The target is the liver-like fatty acid-binding protein from Diabrotica.

Target sequence: MIPSGSYTVSDKGTFQDYLKAIGYSGDVVIFTLDVIHDGDRFTINEKHGDRVKSTTFTVGEEFDEIIMGKPVPSMASIDNDTLTIKNGDTTKTFTVTPTGLEILYKTQNASGTLIFKKD

Starting minibinder sequence: SKEEVEKELNELYNEAMALLVKYAGKPELAKEFDEKMIKILKRLLKVIDKGNKEIAEEIVNLAAYLAEKMPMSDEAKDLLDEAKEKAEKQ

In silico complex, binder last:
Amino acid sequence: MIPSGSYTVSDKGTFQDYLKAIGYSGDVVIFTLDVIHDGDRFTINEKHGDRVKSTTFTVGEEFDEIIMGKPVPSMASIDNDTLTIKNGDTTKTFTVTPTGLEILYKTQNASGTLIFKKD
Amino acid sequence: SKEEVEKELNELYNEAMALLVKYAGKPELAKEFDEKMIKILKRLLKVIDKGNKEIAEEIVNLAAYLAEKMPMSDEAKDLLDEAKEKAEKQ
Repeated sequence: MIPSGSYTVSDKGTFQDYLKAIGYSGDVVIFTLDVIHDGDRFTINEKHGDRVKSTTFTVGEEFDEIIMGKPVPSMASIDNDTLTIKNGDTTKTFTVTPTGLEILYKTQNASGTLIFKKD
Repeated sequence: SKEEVEKELNELYNEAMALLVKYAGKPELAKEFDEKMIKILKRLLKVIDKGNKEIAEEIVNLAAYLAEKMPMSDEAKDLLDEAKEKAEKQ
């Protein structure tokens, strides 16, 4: 299970290539995730400088995640301590690493990883 | 200044997210919501074409989502329509 805590991007991995493949021309911005959970109920706060996006969900229950300001029908699942969130046709898979987290972003035609260190 | 516009957009984003958390799906709070939404939209219109286009579009999208979940006055609706139009021209 992902430990509750703060995680900051420490290695851009292959995420820049993923962004390019899905049509995003900007650079990867360093950000922080606050992961808070009690059992199957999660709150994930994405902190991009002074802006904060907050998403609260329960594993196995449909929810909306705000992506680019728009609600996207989403579902979370856990398998072997790995959290996967499906946002429409895209998935984000959170895997615990010795130093923090890795997120694998995946679409039909592209994938990329982003690596976080636990603060 | 550039820094002031960026700071205002960041604050507006956070305020729009806070409205979503507090008011979405609670029509009994519509009056309080409407007053706050009008203030956010008026502030947004002052800076919408002067700063980061992506952040401005996200704020407009959040406001449009809230308009689907909450009753809004004609004033708030008109301000939202104006914000949508200006964001599209960017």

Nothing here has been measured; every structure and every effect on binding is a computed prediction.

I'm tempted to drop M17L+E58N, which replaces the binder's M17, lying against target K53, and E58, lying against target M68 and G69. Would I miss a better binder?

No, drop it; predicted binding declines sharply, and the starting sequence remains the working design. The variant cannot be placed reliably on the target. Both new side chains are shorter and may fall short of their partners, but their effects cannot be separated.

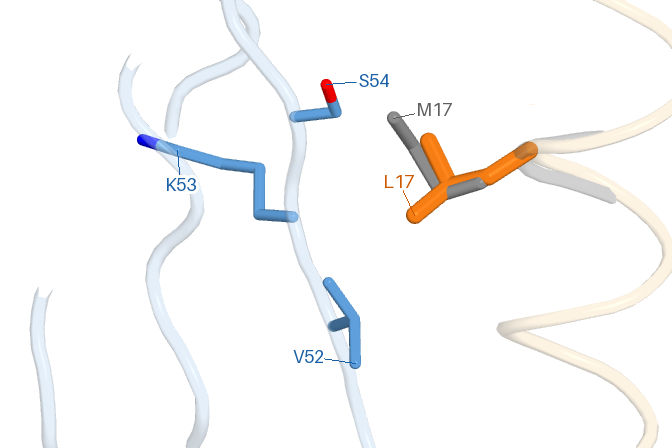
M17L is laid onto the earlier pose, with the old side chain gray, the new one orange and target V52, K53 and S54 blue. Each close-up shows one of several predicted models, with close polar atoms joined by dashes; the text counts only contacts that most of the models share.

Would ordering I55V+E58D give me a better binder? Both positions are on helix 3, where I55 touches target R51 and E58 meets target M68 and G69.

No, the prediction is a worse binder, with no dependable docking arrangement, so the pair is set aside. Each change keeps the side chain's character while removing a carbon, which suggests that reach matters at one position or both.

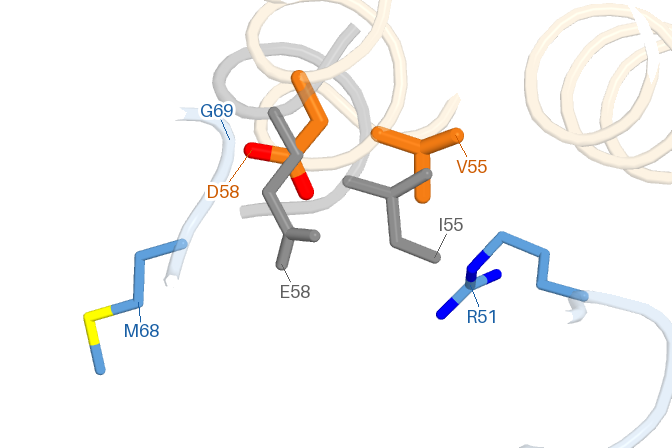
I55V+E58D is shown with target R51, M68 and G69.

On helix 1, N14 hydrogen-bonds to the backbone of target D50 and V52 and leans on target R51. Should I expect N14I to leave binding intact, or change it?

Expect a large change for the worse, so N14 stays. The model finds no convincing fit. Isoleucine is similar in size to asparagine but lacks its amide, so it probably leaves those target backbone groups without a partner.

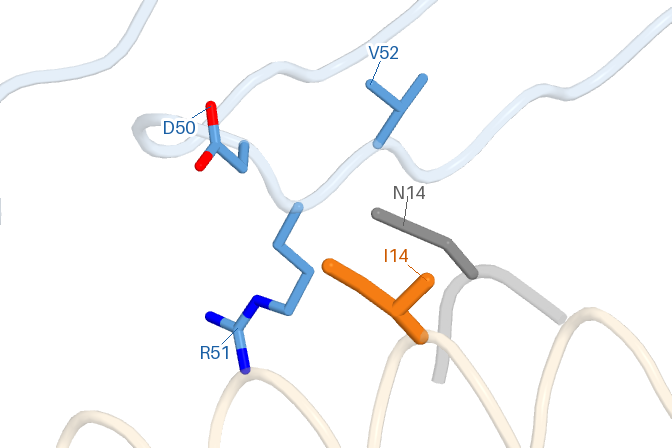
N14I appears beside target D50, R51 and V52.

Is binding better after M17F+I55V, or not? The binder's M17 rests on target K53, and its I55 on target R51.

Better, yes, by prediction, and this becomes the working design. F17 keeps target K53 and also reaches target I66, while V55 still touches target R51. Elsewhere, binder E54 meets target Y24, though binder N10 and L62 lose touch with target D50 and I66, respectively, and binder Y65 loses its hydrogen bond to target D64. An aromatic ring reaching a hydrophobic neighbor is a plausible source of the gain, but neither change is tested alone.

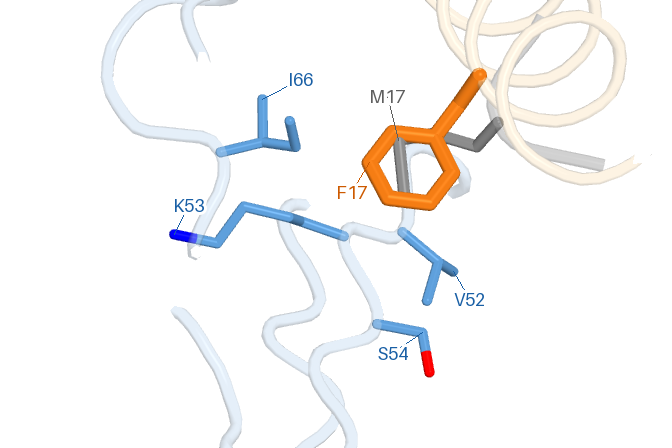
M17F is shown among target V52, K53, S54 and I66.

Does F33A+K86A compromise recognition of the target? Neither F33 on helix 2 nor K86 on helix 4 has a consistent contact with it.

No, predicted recognition improves, and both changes are carried forward. The alanines make no lasting contact either, so the interface offers no explanation.

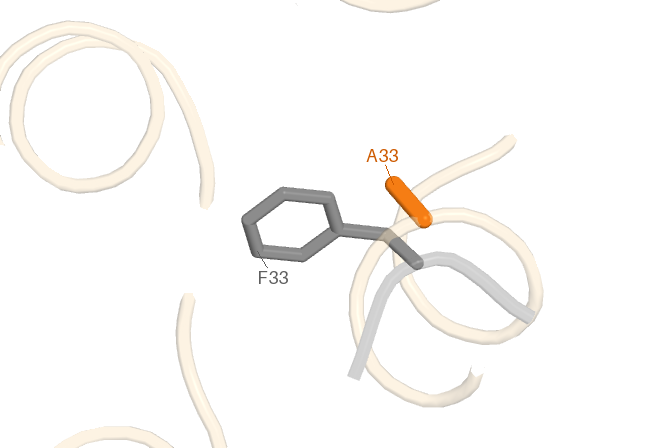
F33A is shown with no target residue near enough to draw.

Can you tell me whether Y13E+Y65R affects binding? Y13 on helix 1 lies against target R51, and Y65 on helix 3 against target P71.

It seems to: modelled binding weakens greatly, and both tyrosines stay. No trustworthy placement emerges. Glutamate might look a natural partner for arginine, but this step trades broad rings for flexible, charged side chains, probably sacrificing packing at one site or both.

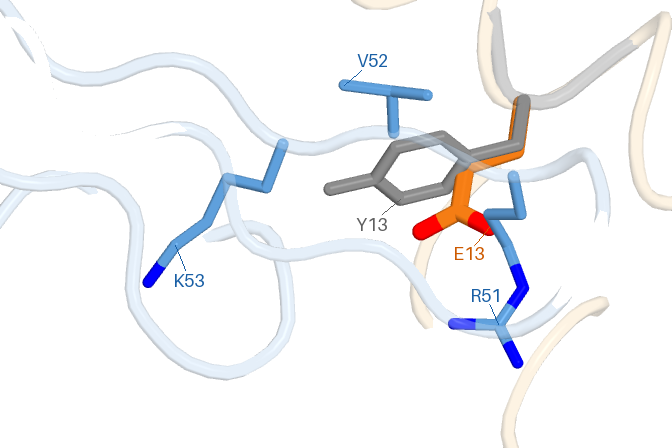
Y13E is overlaid on the earlier pose beside target R51, V52 and K53.

E54 on helix 3 has no persistent target contact in the working design. Would ordering E54N give me a better binder than I have now?

Yes, a better binder is predicted, and N54 joins the working design. It hydrogen-bonds to target Y24 and nestles against that loop residue. The shorter, neutral amide can donate as well as accept hydrogen bonds, which may suit this tyrosine better than a carboxylate does.

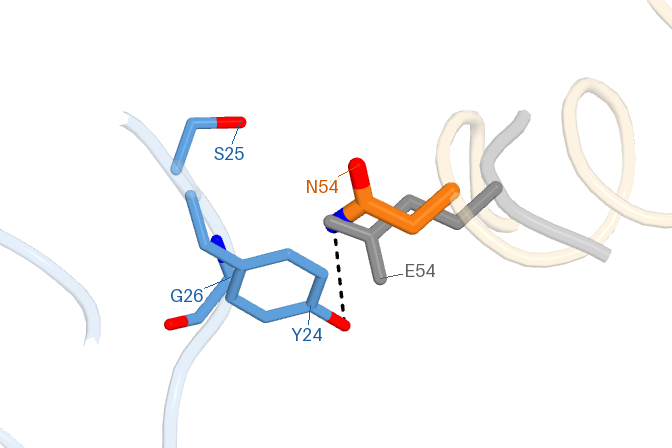
E54N is shown with target Y24, S25 and G26.

Should I expect K53L+L62F to leave binding intact, or change it? On helix 3, binder K53 grazes target S25, while L62 sits against target G69 and shares a backbone-to-backbone hydrogen bond with it.

Expect it to change, much for the worse, so neither is kept. L53 has no regular partner. F62 touches target I66 and G69, and binder E58 picks up contact with target G69, but the backbone bond is gone. The bulky ring may hold the two main chains apart, although K53L could share the blame.

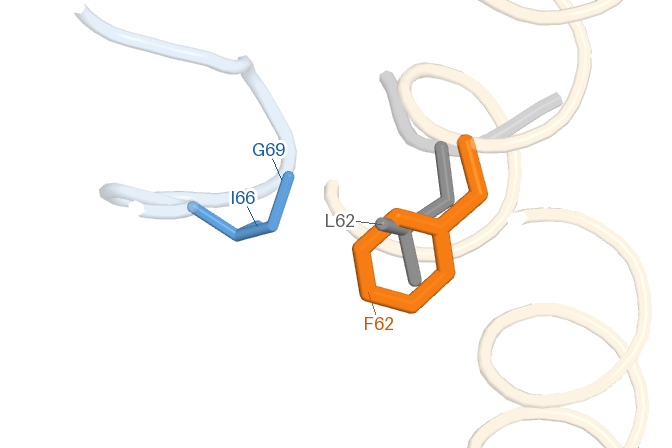
L62F appears next to target I66 and G69.

Is binding better after N14K+N54K, or not? Binder N14 hydrogen-bonds to the backbone of target D50 and V52, and binder N54 bonds to and rests on target Y24.

Not better. It is predicted to be far worse, with no clear binding arrangement, and both asparagines remain. Lysine is longer and its side chain cannot accept hydrogen bonds, so it probably cannot reproduce the amide geometry. Its charge may also be unwelcome near target R51.

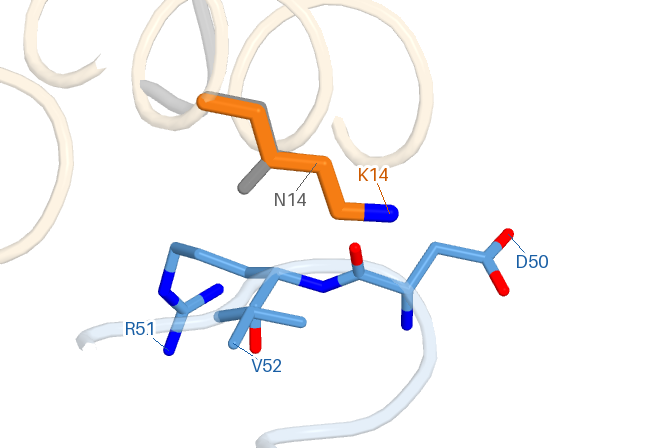
N14K is laid onto the earlier pose near target D50, R51 and V52.

Does A24I+M37A compromise recognition? A24 lies in a binder loop and M37 on helix 2, and neither stays in contact with the target.

No, computed recognition improves, and the working design takes both. Neither new residue engages the target, though binder E58 now settles against target G69. A subtle adjustment of the binder's own packing is possible, but the contacts do not establish a cause.

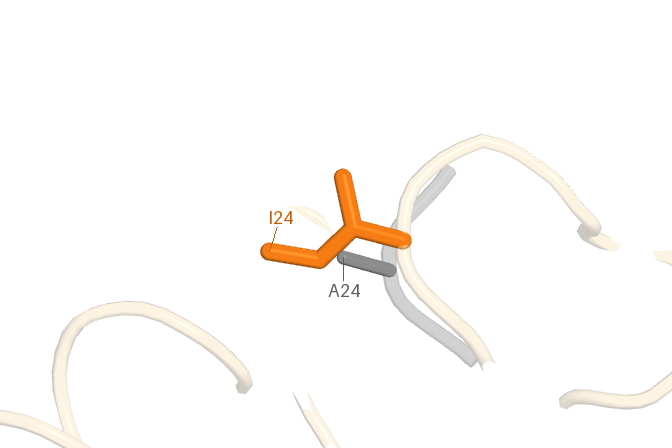
A24I is shown without target residues, none being close enough.

Does Y13D+N61Q affect how the binder binds? Its Y13 now lies along target R51 and K53. Its N61, on helix 3, hydrogen-bonds to the backbone of target M68 and touches target G69 and K70.

It seems to: predicted binding weakens severely, and the pair is discarded. The model cannot settle on a placement. Aspartate lacks the tyrosine's packing surface, and glutamine's extra carbon may push the amide past its backbone partner. Either could account for the loss.

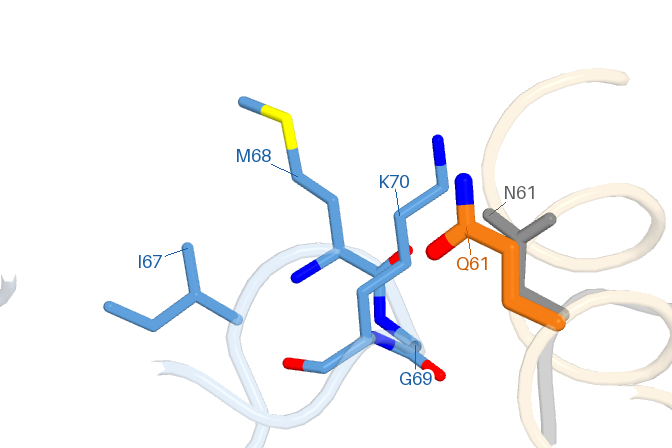
N61Q is overlaid on the earlier pose with target I67, M68, G69 and K70.

I'm tempted to drop F17H+N54S. Binder F17 spans target K53, S54 and I66, and binder N54 holds target Y24 through packing and a hydrogen bond. Would I miss a better binder?

No, drop it; computed binding declines steeply. H17 keeps target K53 and S54 and even hydrogen-bonds to the latter's backbone, but loses target I66. The binder's new serine lets go of target Y24. The added polar bond apparently cannot make up for the lost hydrophobic contact and loop anchor together.

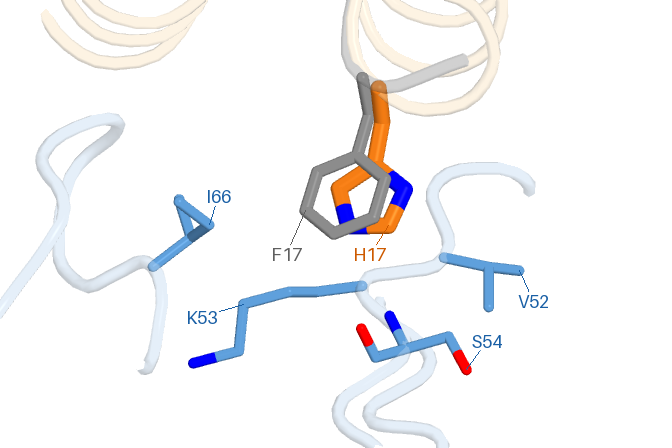
F17H is shown among target V52, K53, S54 and I66.

Would ordering E68R+A87L give me a better binder? E68 on helix 3 and A87 on helix 4 have no regular partners on the target.

No, a worse one is predicted, and the working design stands. R68 only brushes target P71, L87 makes no lasting contact, and binder E58 slips away from target G69. The larger leucine might disturb the binder's helix packing, though this step alone cannot show that.

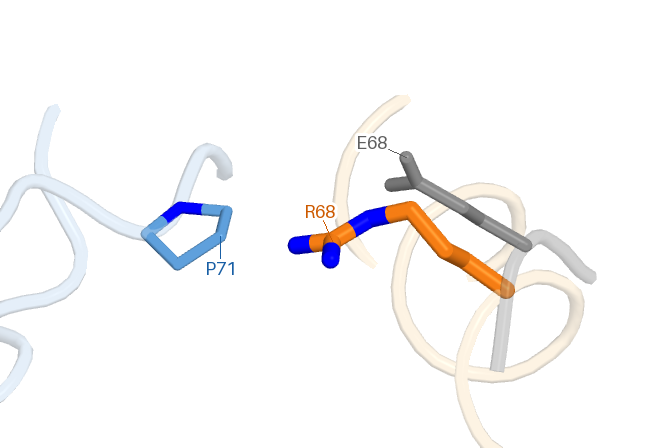
E68R appears beside target P71.

Should I expect E6A+E58A to leave binding intact, or change it? E6 on helix 1 just skims target R51, while binder E58 lies across target M68 and G69.

Expect a large change for the worse; both glutamates stay. The binder is modelled in a different position, with A58 against target V52 and A6 without a steady partner. Since E6 makes so little contact, losing E58's support on the target loop is the likelier cause, though it is not isolated.

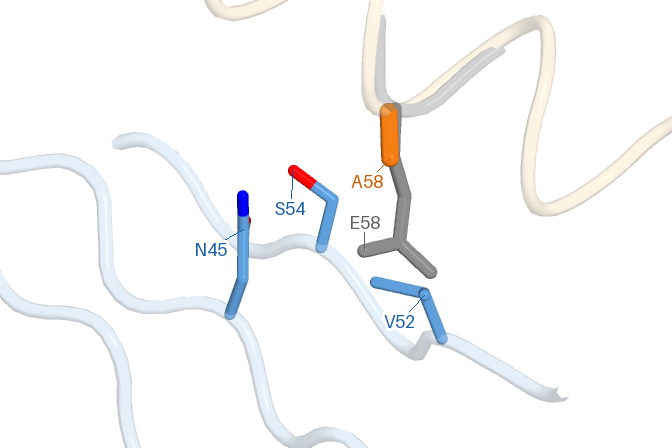
E58A is shown with the old binder laid onto the new pose, near target N45, V52 and S54.

Is binding better after N10W, or not? N10 on helix 1 hydrogen-bonds to target R51 and sits against it.

Not better. Predicted binding is far worse, with no credible fit, so N10 is retained. Tryptophan can stack on arginine in other settings, but here it is probably too bulky and gives up the amide's hydrogen bond.

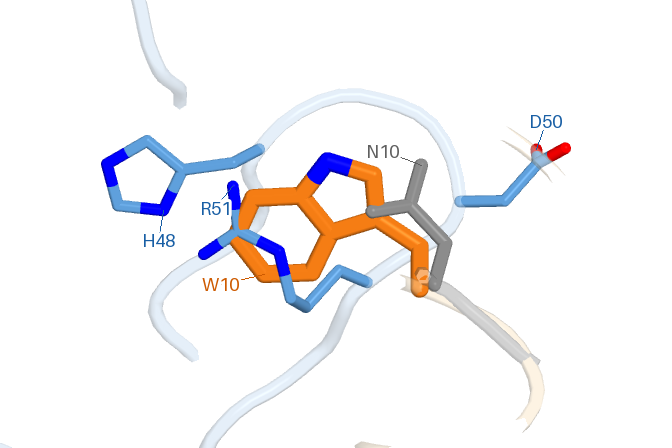
N10W is laid onto the earlier pose beside target H48, D50 and R51.

Does E68R on its own compromise recognition? The binder's E68 has no consistent target contact.

No, predicted recognition is about the same, and the change is not adopted. R68 again only grazes target P71. This suggests that the earlier decline with E68R+A87L comes from A87L or from the combination.

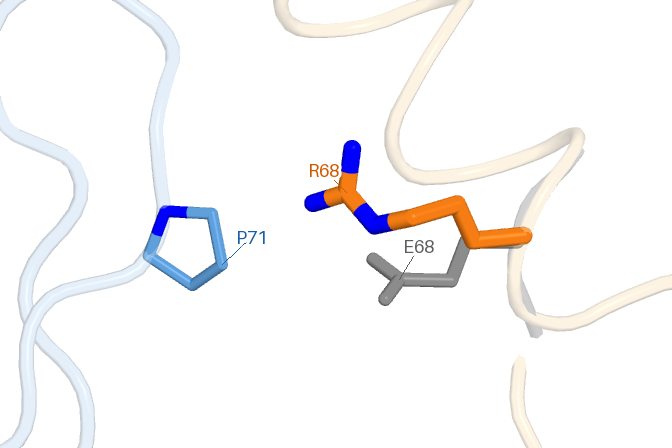
E68R is drawn with target P71.

Can you tell me whether N10E+L62S affects binding? Binder N10 bonds to and touches target R51, and binder L62 rests on target G69, their backbones hydrogen-bonded.

It seems to: modelled binding weakens greatly, and neither change is kept. E10 touches target D50 and R51, but loses the hydrogen bond and brings its negative charge close to that of D50. S62 hydrogen-bonds to the backbone of target G69 without leucine's packing. Binder L20 gains target I66, binder Y65 trades that residue for target K70, and binder E58 loses target G69. Charge repulsion and lost packing may both contribute.

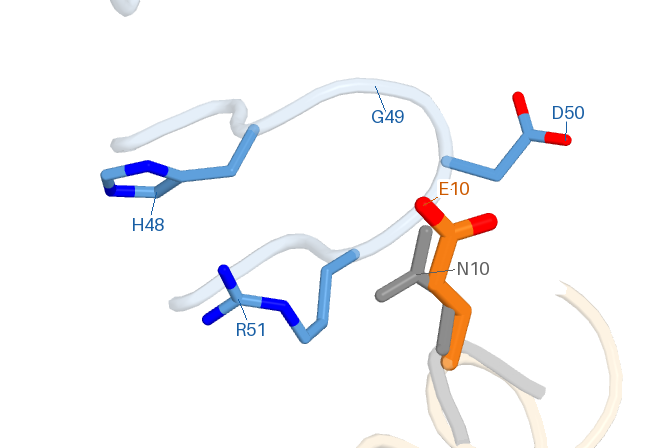
N10E is shown with target H48, G49, D50 and R51.

Which design comes out best overall?

The last working design, carrying M17F+A24I+F33A+M37A+E54N+I55V+K86A, is predicted to bind far better than the start, and its interface is modelled with confidence.

Final sequence: SKEEVEKELNELYNEAFALLVKYIGKPELAKEADEKAIKILKRLLKVIDKGNKNVAEEIVNLAAYLAEKMPMSDEAKDLLDEAKEAAEKQ

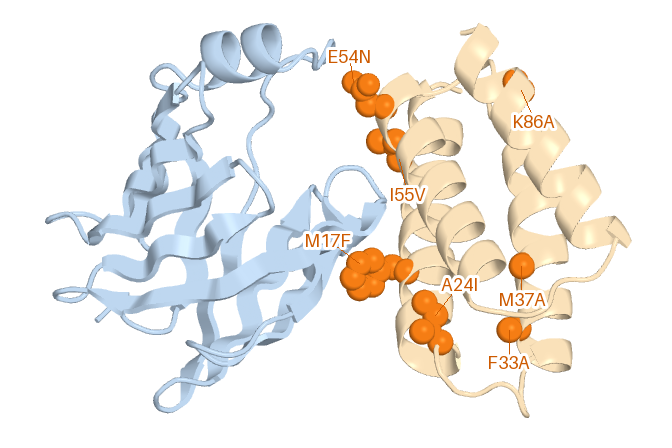
The whole final complex shows the target in pale blue and the binder in pale orange, with side chains that differ from the start as orange spheres.

So what does this target want from a binder?

The predictions favor an interface carried by helices 1 and 3, with short, neutral amides as its polar anchors: N10 to target R51, N14 to the backbone of target D50 and V52, N54 to target Y24, and N61 to the backbone of target M68.

For packing, they favor aromatic rings: Y13 on target R51 and K53, F17 across target K53, S54 and I66, and Y65 on target I66 and P71. A compact hydrophobic V55 suits target R51, full-length E58 reaches target M68 and G69, and L62 fits against target G69 while preserving the backbone bond. The paired changes away from the interface are also favored, for unclear reasons.

The predictions argue against bulky or hydrophobic replacements for binder N10 and N14. With less certainty, because the changes come in pairs, they also discourage negative charge near target D50, lysines in place of the amides, charged or polar substitutes for the rings, shortening E58, lengthening N61, and making L62 much larger or smaller.